# Substitutions in a minibinder against integration host factor subunit beta

The target was integration host factor subunit beta.

Target sequence: MTKSELVELIASKQTQLSVKDVELAVKSIIEHMSQSLADGQRIEIRGFGSFSLHHRAARTGRNPKTGDAVQLPAKFVPHFKPGKELREQVNDSMKKGF

Starting binder sequence: GSSEEVAARFLAGFREAYRVVDRALRKSGLSAPERRRRLKEFFEEVYKGAGMPLSPEQADAFMDAL

Here is the predicted structure of the unmutated complex.
Amino acid sequence: MTKSELVELIASKQTQLSVKDVELAVKSIIEHMSQSLADGQRIEIRGFGSFSLHHRAARTGRNPKTGDAVQLPAKFVPHFKPGKELREQVNDSMKKGF
Amino acid sequence: GSSEEVAARFLAGFREAYRVVDRALRKSGLSAPERRRRLKEFFEEVYKGAGMPLSPEQADAFMDAL
């Protein structure tokens, strides 16, 4: 889903919001998320979870029949990991501080 | 920066989005509980569109972190 499609979807569901206001809000999120994650560090938000960049490997068809290995470049995408309340893997006795 | 400063900078975009949406909702005359509900739905749609859907419990936790 593209940014423009997301903006129009939200504006259609919340008609009290203008398309312009939705676009400004979405832009603020995307720009700050991208800038903050560009340092390559995990962002921990207590009580919520963490954000990181996942390396999506270059999607390539290694097709020996065509002989043409066309490489799509590797891409980093934002990834959210929920905090302990959902997964619980970090039980209280093993809690780690950050 | 410190880990708290990094987290605050990361959240700044979400907090700006919160202010933009809440201002529009206030102009519509919505009560505080209704504005919270609409803001929660806004962020739920953003996360869903980004491929990171939130459960209702996660959406509540996100709202509390803002």
């Amino acid at each position: 889903m593209t940014k423009s499609e997301l903006v129009e979807l939200i504006a259609s569901k919340q008609t009290q919001l203008s398309v312009k206001d939705v676009e400004l809000a979405v832009k603020s999120i995307i720009e700050h998320m991208s800038q903050s994650l560009a340092d390559g560090q995990r962002i921990e938000i207590r009580g919520f979870g963490s954000f990181s960049l996942h390396h999506r490997a270059a999607r390539t068809g290694r097709n020996p029949k065509t002989g043409d290995a066309v490489q799509l470049p590797a891409k980093f995408v934002p990834h959210f990991k929920p905090g302990k309340e959902l997964r619980e893997q970090v039980n209280d006795s093993m809690k780690k501080g950050f | 920066g410190s880990s708290e400063e990094v987290a605050a900078r990361f959240l700044a975009g979400f907090r700006e989005a919160y202010r933009v949406v809440d201002r529009a909702l206030r102009k519509s005359g919505l009560s505080a509980p209704e504005r919270r509900r609409r803001l929660k739905e806004f962020f739920e749609e953003v996360y869903k569109g980004a491929g990171m859907p939130l459960s209702p419990e996660q959406a509540d936790a996100f709202m509390d972190a803002l």

All structures were predicted, and the changes in binding were computed from those modelled interfaces rather than measured.

1. The first mutant combined L11F and L25V in helix 1 of the starting binder, which served as the initial reference (the best design so far). Binder L11 lay against target I45, and binder L25 against the target loop residues Q16 and L17. Predicted affinity was lower, and neither substitution was kept. F11 still met target I45, whereas V25 reached Q16 but no longer L17. The shorter reach of valine may explain the loss, although a cost from the bulkier ring at position 11 could not be excluded.

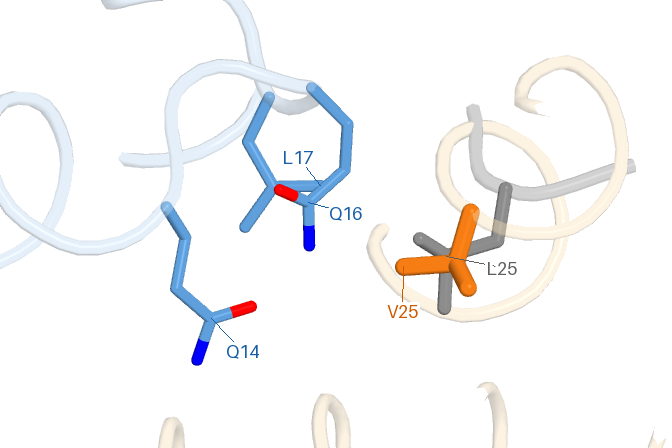
Binder L25V beside target Q14, Q16 and L17, with the old side chain in gray, the new one in orange and target residues in blue. Only one of the repeated predictions is pictured each time, with dashes for its possible hydrogen bonds; only those that persist from model to model count as bonds in the text.

2. L11E was paired with Y47I in helix 2. Binder L11 and Y47 rested on the target strand residues I45 and F51, respectively. This mutant was predicted to bind much more weakly than the reference. It could not be placed reliably on the target, so its contacts were unknown. A carboxylate beside a nonpolar isoleucine and the loss of an aromatic partner for phenylalanine were both plausible penalties.

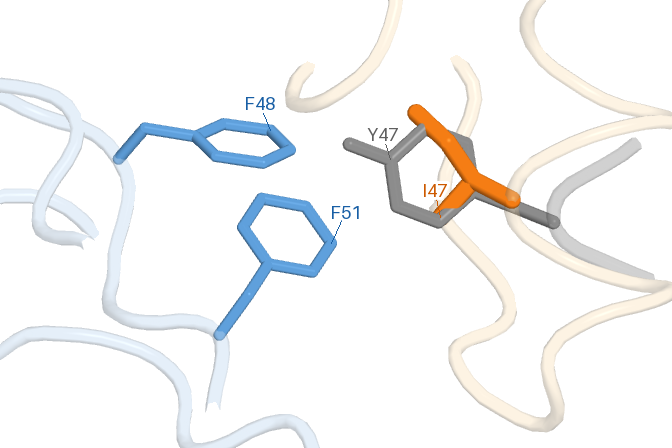
Binder Y47I with target F48 and F51.

3. G13E added an acidic side chain to helix 1, where the glycine only grazed target S28, I29 and H32. The mutant ranked far lower, and modelling gave no dependable complex. Glycine probably let the binder helix lie close against this target helix, leaving too little room for glutamate.

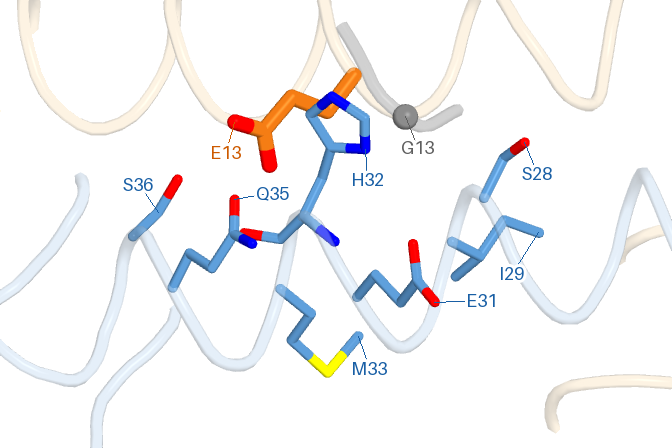
Binder G13E, laid onto the earlier design's pose, near target S28, I29, H32, M33 and S36.

4. A7M lengthened a helix 1 residue that made only marginal contact with target I43 and E44. The substitution was predicted to impair binding. Methionine nevertheless lay along target I43, E44 and I45, so the contacts did not explain the result.

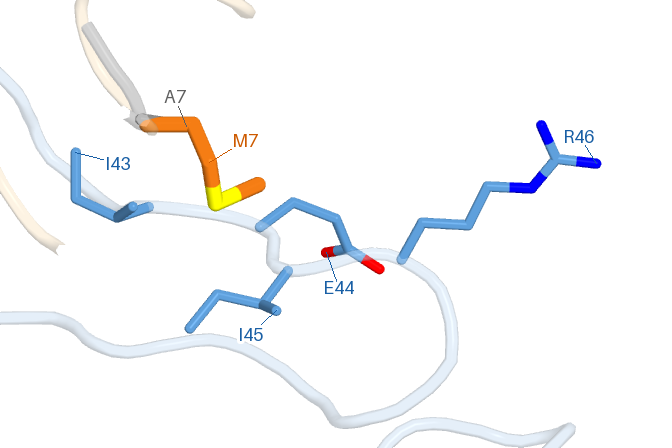
Binder A7M alongside target I43, E44, I45 and R46.

5. F62L replaced the helix 3 phenylalanine that sat against target F48. The mutant was inferior to the reference by the score, and its position on the target was uncertain. Leucine is also hydrophobic, but it may have been a poor replacement for a broad, flat ring next to an aromatic partner.

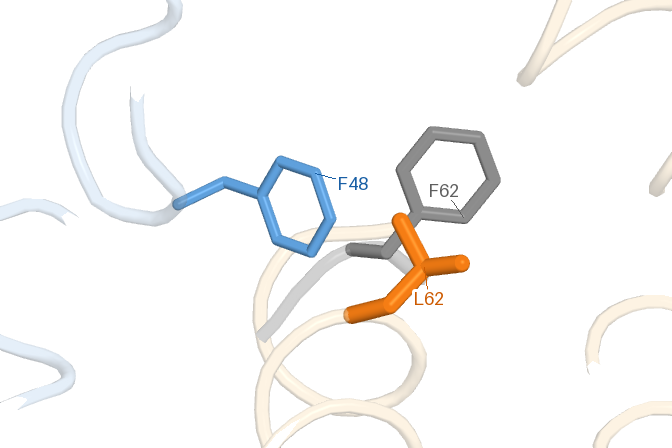
Binder F62L next to target F48.

6. G13L was combined with E45D in helix 2. Binder G13 skimmed target S28, I29 and H32, while binder E45 lay against target I10 and K13 and formed a salt bridge with the lysine. Predicted affinity was much lower, and no trustworthy binding geometry emerged. Leucine may have crowded the target helix, and the shorter aspartate may have reached K13 less well, but the two effects were not separated.

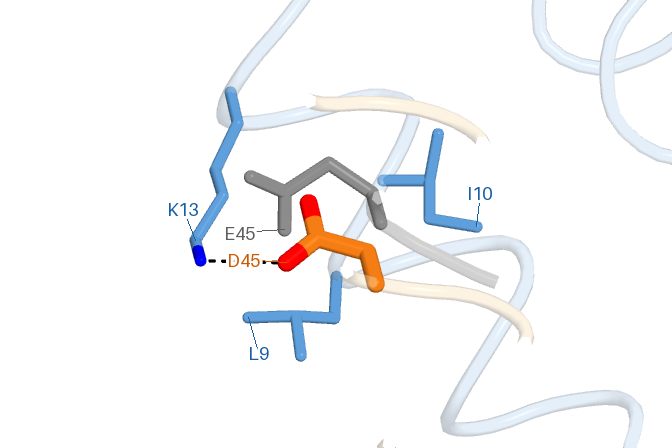
Binder E45D with target L9, I10 and K13.

7. A65L enlarged a residue near the end of helix 3, where alanine scarcely reached target I45 and F48. The mutant was predicted to bind much more tightly and became the reference, so A65L was carried forward. L65 settled against both target residues, and binder A61 also gained contact with F48, although binder F10 lost target L37. Leucine probably filled space over a hydrophobic patch that alanine had left poorly covered.

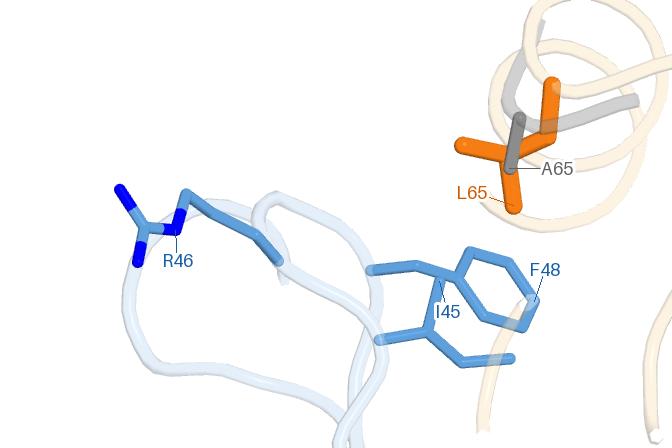
Binder A65L beside target I45, R46 and F48.

8. S28Y placed an aromatic ring at the end of binder helix 1, where serine lightly touched target Q16. Predicted affinity was essentially unchanged, and the reference was retained. Tyrosine made fuller contact with Q16, but binder L25 lost its own contact with that residue. The gain and the loss may have cancelled out.

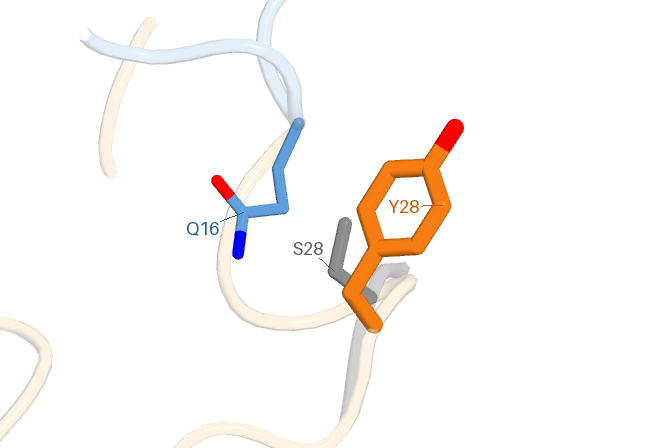
Binder S28Y next to target Q16.

9. A24Y altered a helix 1 alanine that lay just within reach of target L17 and D21. The mutant ranked far below the reference. With no reliable model of the complex, the cause was uncertain, but tyrosine may have been too large for the space beside these residues.

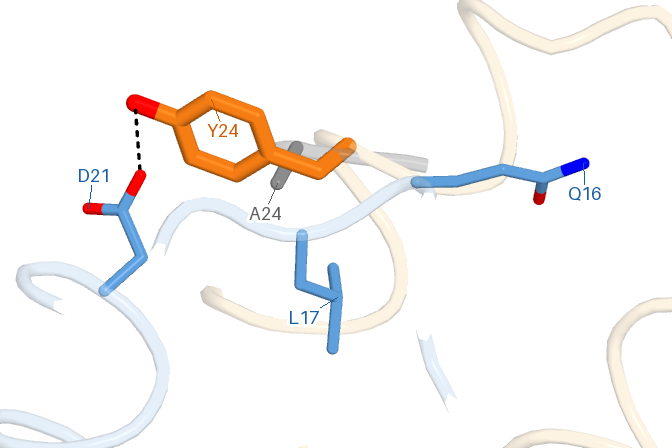
Binder A24Y near target Q16, L17 and D21.

10. G13N replaced the helix 1 glycine, which in the current reference made a backbone hydrogen bond to target S28. The substitution was predicted to impair binding severely. Asparagine leaned on target H32, and the hydrogen bond was gone. Binder F10, E16 and L65 also lost contact with target S36, S28 and I45, respectively. Such scattered losses suggested that a side chain here shifted the binder on the target.

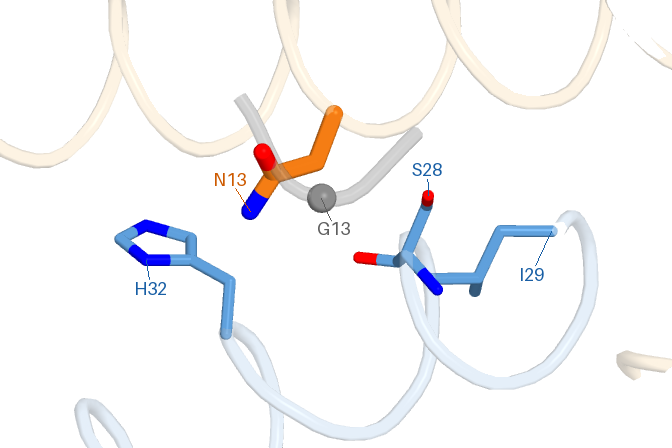
Binder G13N with target S28, I29 and H32.

11. F62Q and L65Y were introduced together in helix 3, where F62 touched target F48 and L65 touched target I45 and F48. The pair was far inferior by the score. Q62 remained against F48, while Y65 spread over target I45, R46, G47 and F48 and hydrogen-bonded to the R46 backbone. However, binder A61 lost F48, and binder G13 lost its hydrogen bond to target S28. Polar groups probably suited this hydrophobic patch poorly, though neither substitution could be blamed individually.

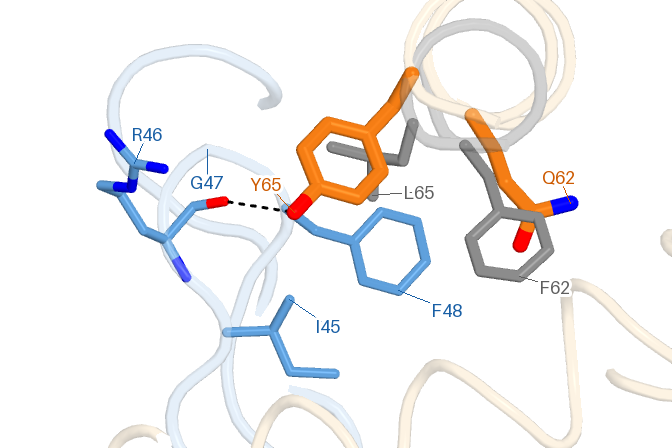
Binder L65Y and F62Q, with the old binder laid onto the new pose, beside target I45, R46, G47 and F48.

12. A12T changed a helix 1 alanine that brushed target H32. The mutant was predicted to bind far more weakly. Threonine made fuller contact with H32, while binder V20 lost target A25. These modest changes did not readily account for so large an effect. Threonine branches close to the backbone and favors helices less than alanine does, which may have contributed.

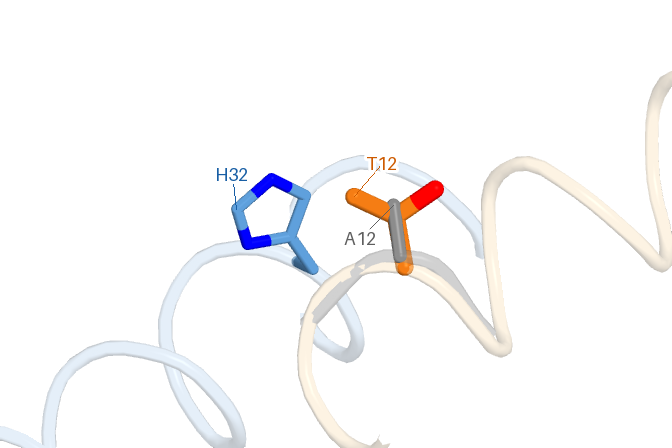
Binder A12T next to target H32.

13. F14R put a positive charge in helix 1, where phenylalanine had covered target I29 and M33. Predicted affinity was far lower. Arginine found no consistent partner on the target, and binder F10 and F42 lost target S36 and I29, respectively. Binder Y47 gained contact with I29, but binder K48 came near the similarly charged target K13. The likeliest cause was the exchange of a nonpolar ring for a group that is costly to bury against hydrophobic side chains.

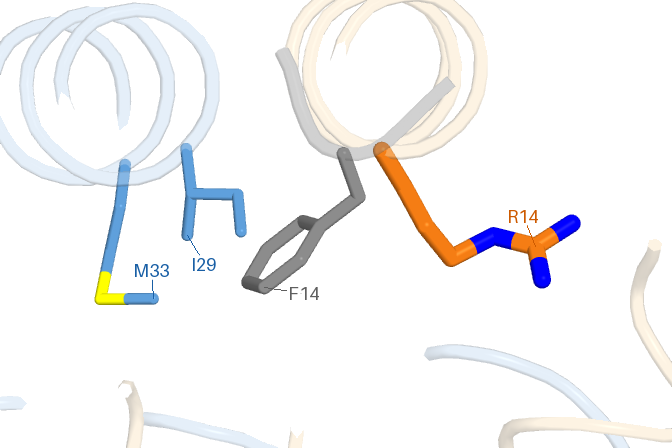
Binder F14R with target I29 and M33.

14. G13Q and A24M enlarged two small residues of helix 1. Binder G13 made the backbone hydrogen bond to target S28, and binder A24 had glancing contact with target L17 and D21. The mutant ranked much lower, and its binding mode could not be established. Crowding at position 13 would fit the results for glutamate, leucine and asparagine, but methionine at position 24 may also have been too bulky.

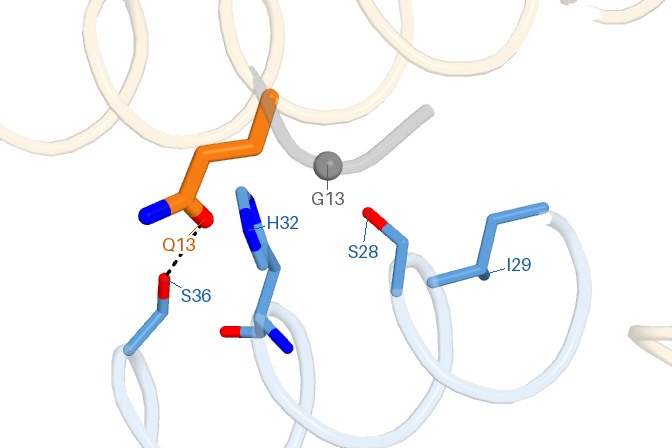
Binder G13Q near target S28, I29, H32 and S36.

15. S28A in binder helix 1 was combined with A50L in helix 2. The old residues made only faint contact with target Q16 and P78, respectively. The pair was predicted to improve binding, and both substitutions joined A65L in the new reference. A28 remained at the fringe of Q16, whereas L50 engaged target M33. This added hydrophobic contact offered a plausible explanation, although neither substitution was tested alone.

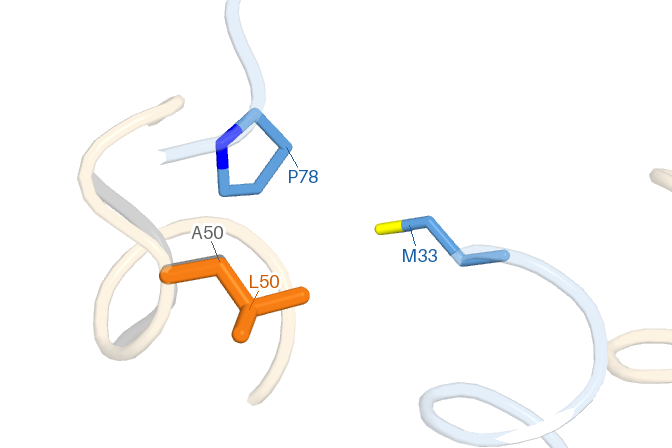
Binder A50L with target M33 and P78.

16. F62V placed a small, branched side chain at the helix 3 position that contacted target F48. Relative to the new reference, predicted affinity was much lower. Valine still touched F48, and binder A28 gained contact with target Q16. However, binder R38 lost its hydrogen bond to Q16, and binder F42 and L50 lost target I29 and M33, respectively. These distant changes suggested that the ring also helped to hold the binder's helices in position.

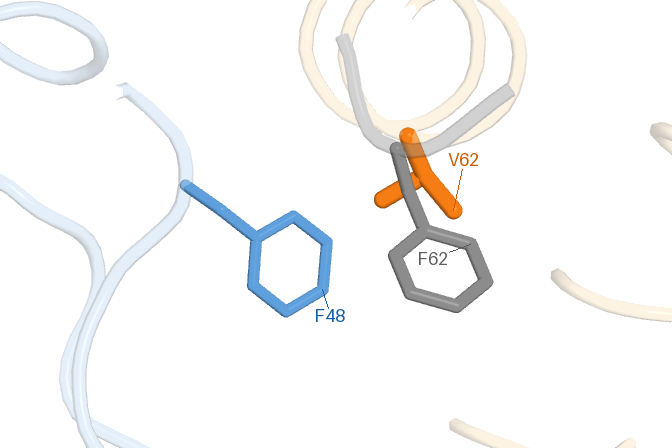
Binder F62V beside target F48.

17. R38M removed a charge from helix 2. The arginine lay against target Q14, made a backbone hydrogen bond with it and also hydrogen-bonded to target Q16. The mutant ranked about level with the reference and was not adopted. Methionine preserved the interactions with Q14 and rested against Q16 without the hydrogen bond. A long, flexible side chain thus appeared sufficient beside this target loop, even without a charge.

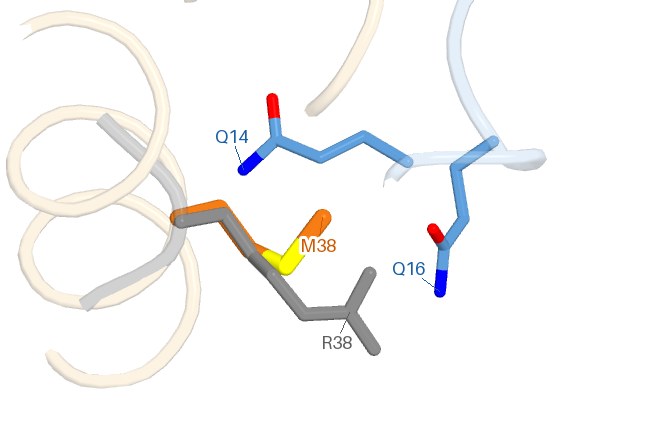
Binder R38M with target Q14 and Q16.

18. V46A shortened a helix 2 residue that abutted target I29. The mutant was predicted to bind more weakly. Alanine only grazed target L6, I10 and I29. Elsewhere, binder L50 gained target L6, and binder R38 no longer lay closely against target Q14. Removing the valine methyl groups probably left a gap in the hydrophobic interface.

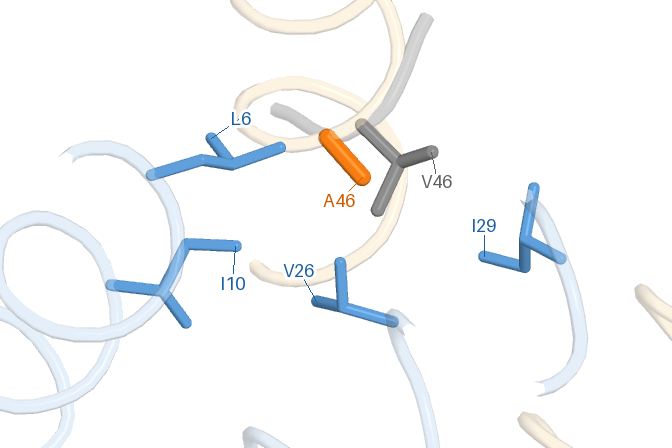
Binder V46A among target L6, I10, V26 and I29.

19. F62L, which removed the ring facing target F48, was tested again in the reference carrying S28A, A50L and A65L. It was far inferior by the score. Leucine stayed in contact with F48, and binder A28 and L50 gained target Q16 and I30, respectively, so the contacts alone did not explain the loss. Together with mutants 5 and 16, the result suggested that this position depended on the size or aromatic character of phenylalanine.

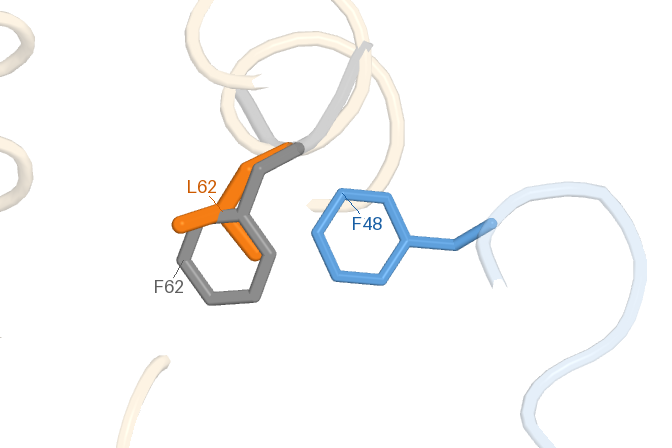
Binder F62L with target F48.

The best design overall was mutant 15, which carried S28A, A50L and A65L. Its predicted affinity was much higher than that of the starting binder, and its interface was modelled with confidence.

Final binder sequence: GSSEEVAARFLAGFREAYRVVDRALRKAGLSAPERRRRLKEFFEEVYKGLGMPLSPEQADAFMDLL

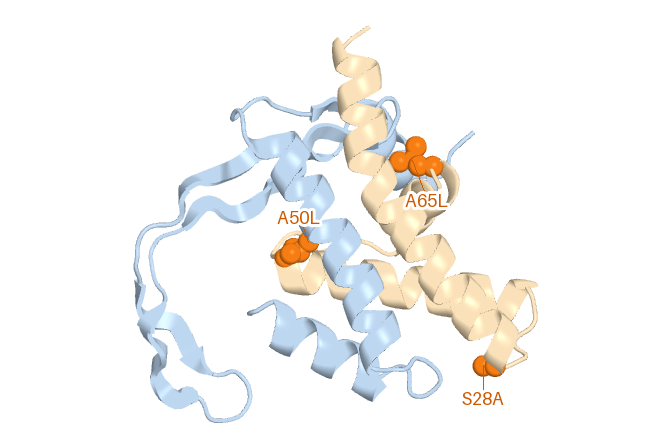
The whole final complex, with the target in pale blue, the binder in pale orange and the side chains that differ from the start as orange spheres.

The predictions favored a binder that covered the target's hydrophobic surface with closely fitting nonpolar side chains. Binder F10, F14, F42, F43, V46 and Y47 formed the center of the interface, over a target surface that included I29, M33, I45 and F51. Leucine at binder position 50 extended this coverage at M33, and the binder loop residues M52 and L54 reached target F80. Around target F48, the preferred binder residues were phenylalanine at 62 and leucine at 65, the latter giving the largest predicted gain. Among the polar contacts, binder E45 paired with target K13, while binder positions 28 and 38 tolerated different chemistry near target Q16.

The predictions also favored small residues where binder helix 1 ran along the target, namely glycine at 13 and alanine at 7, 12 and 24. They disfavored enlarging these residues, placing a charge at 14, or shrinking the side chains at 46 and 62. Light contact alone was therefore a poor sign of room to grow: added bulk accompanied higher predicted affinity only where leucine reached hydrophobic target side chains.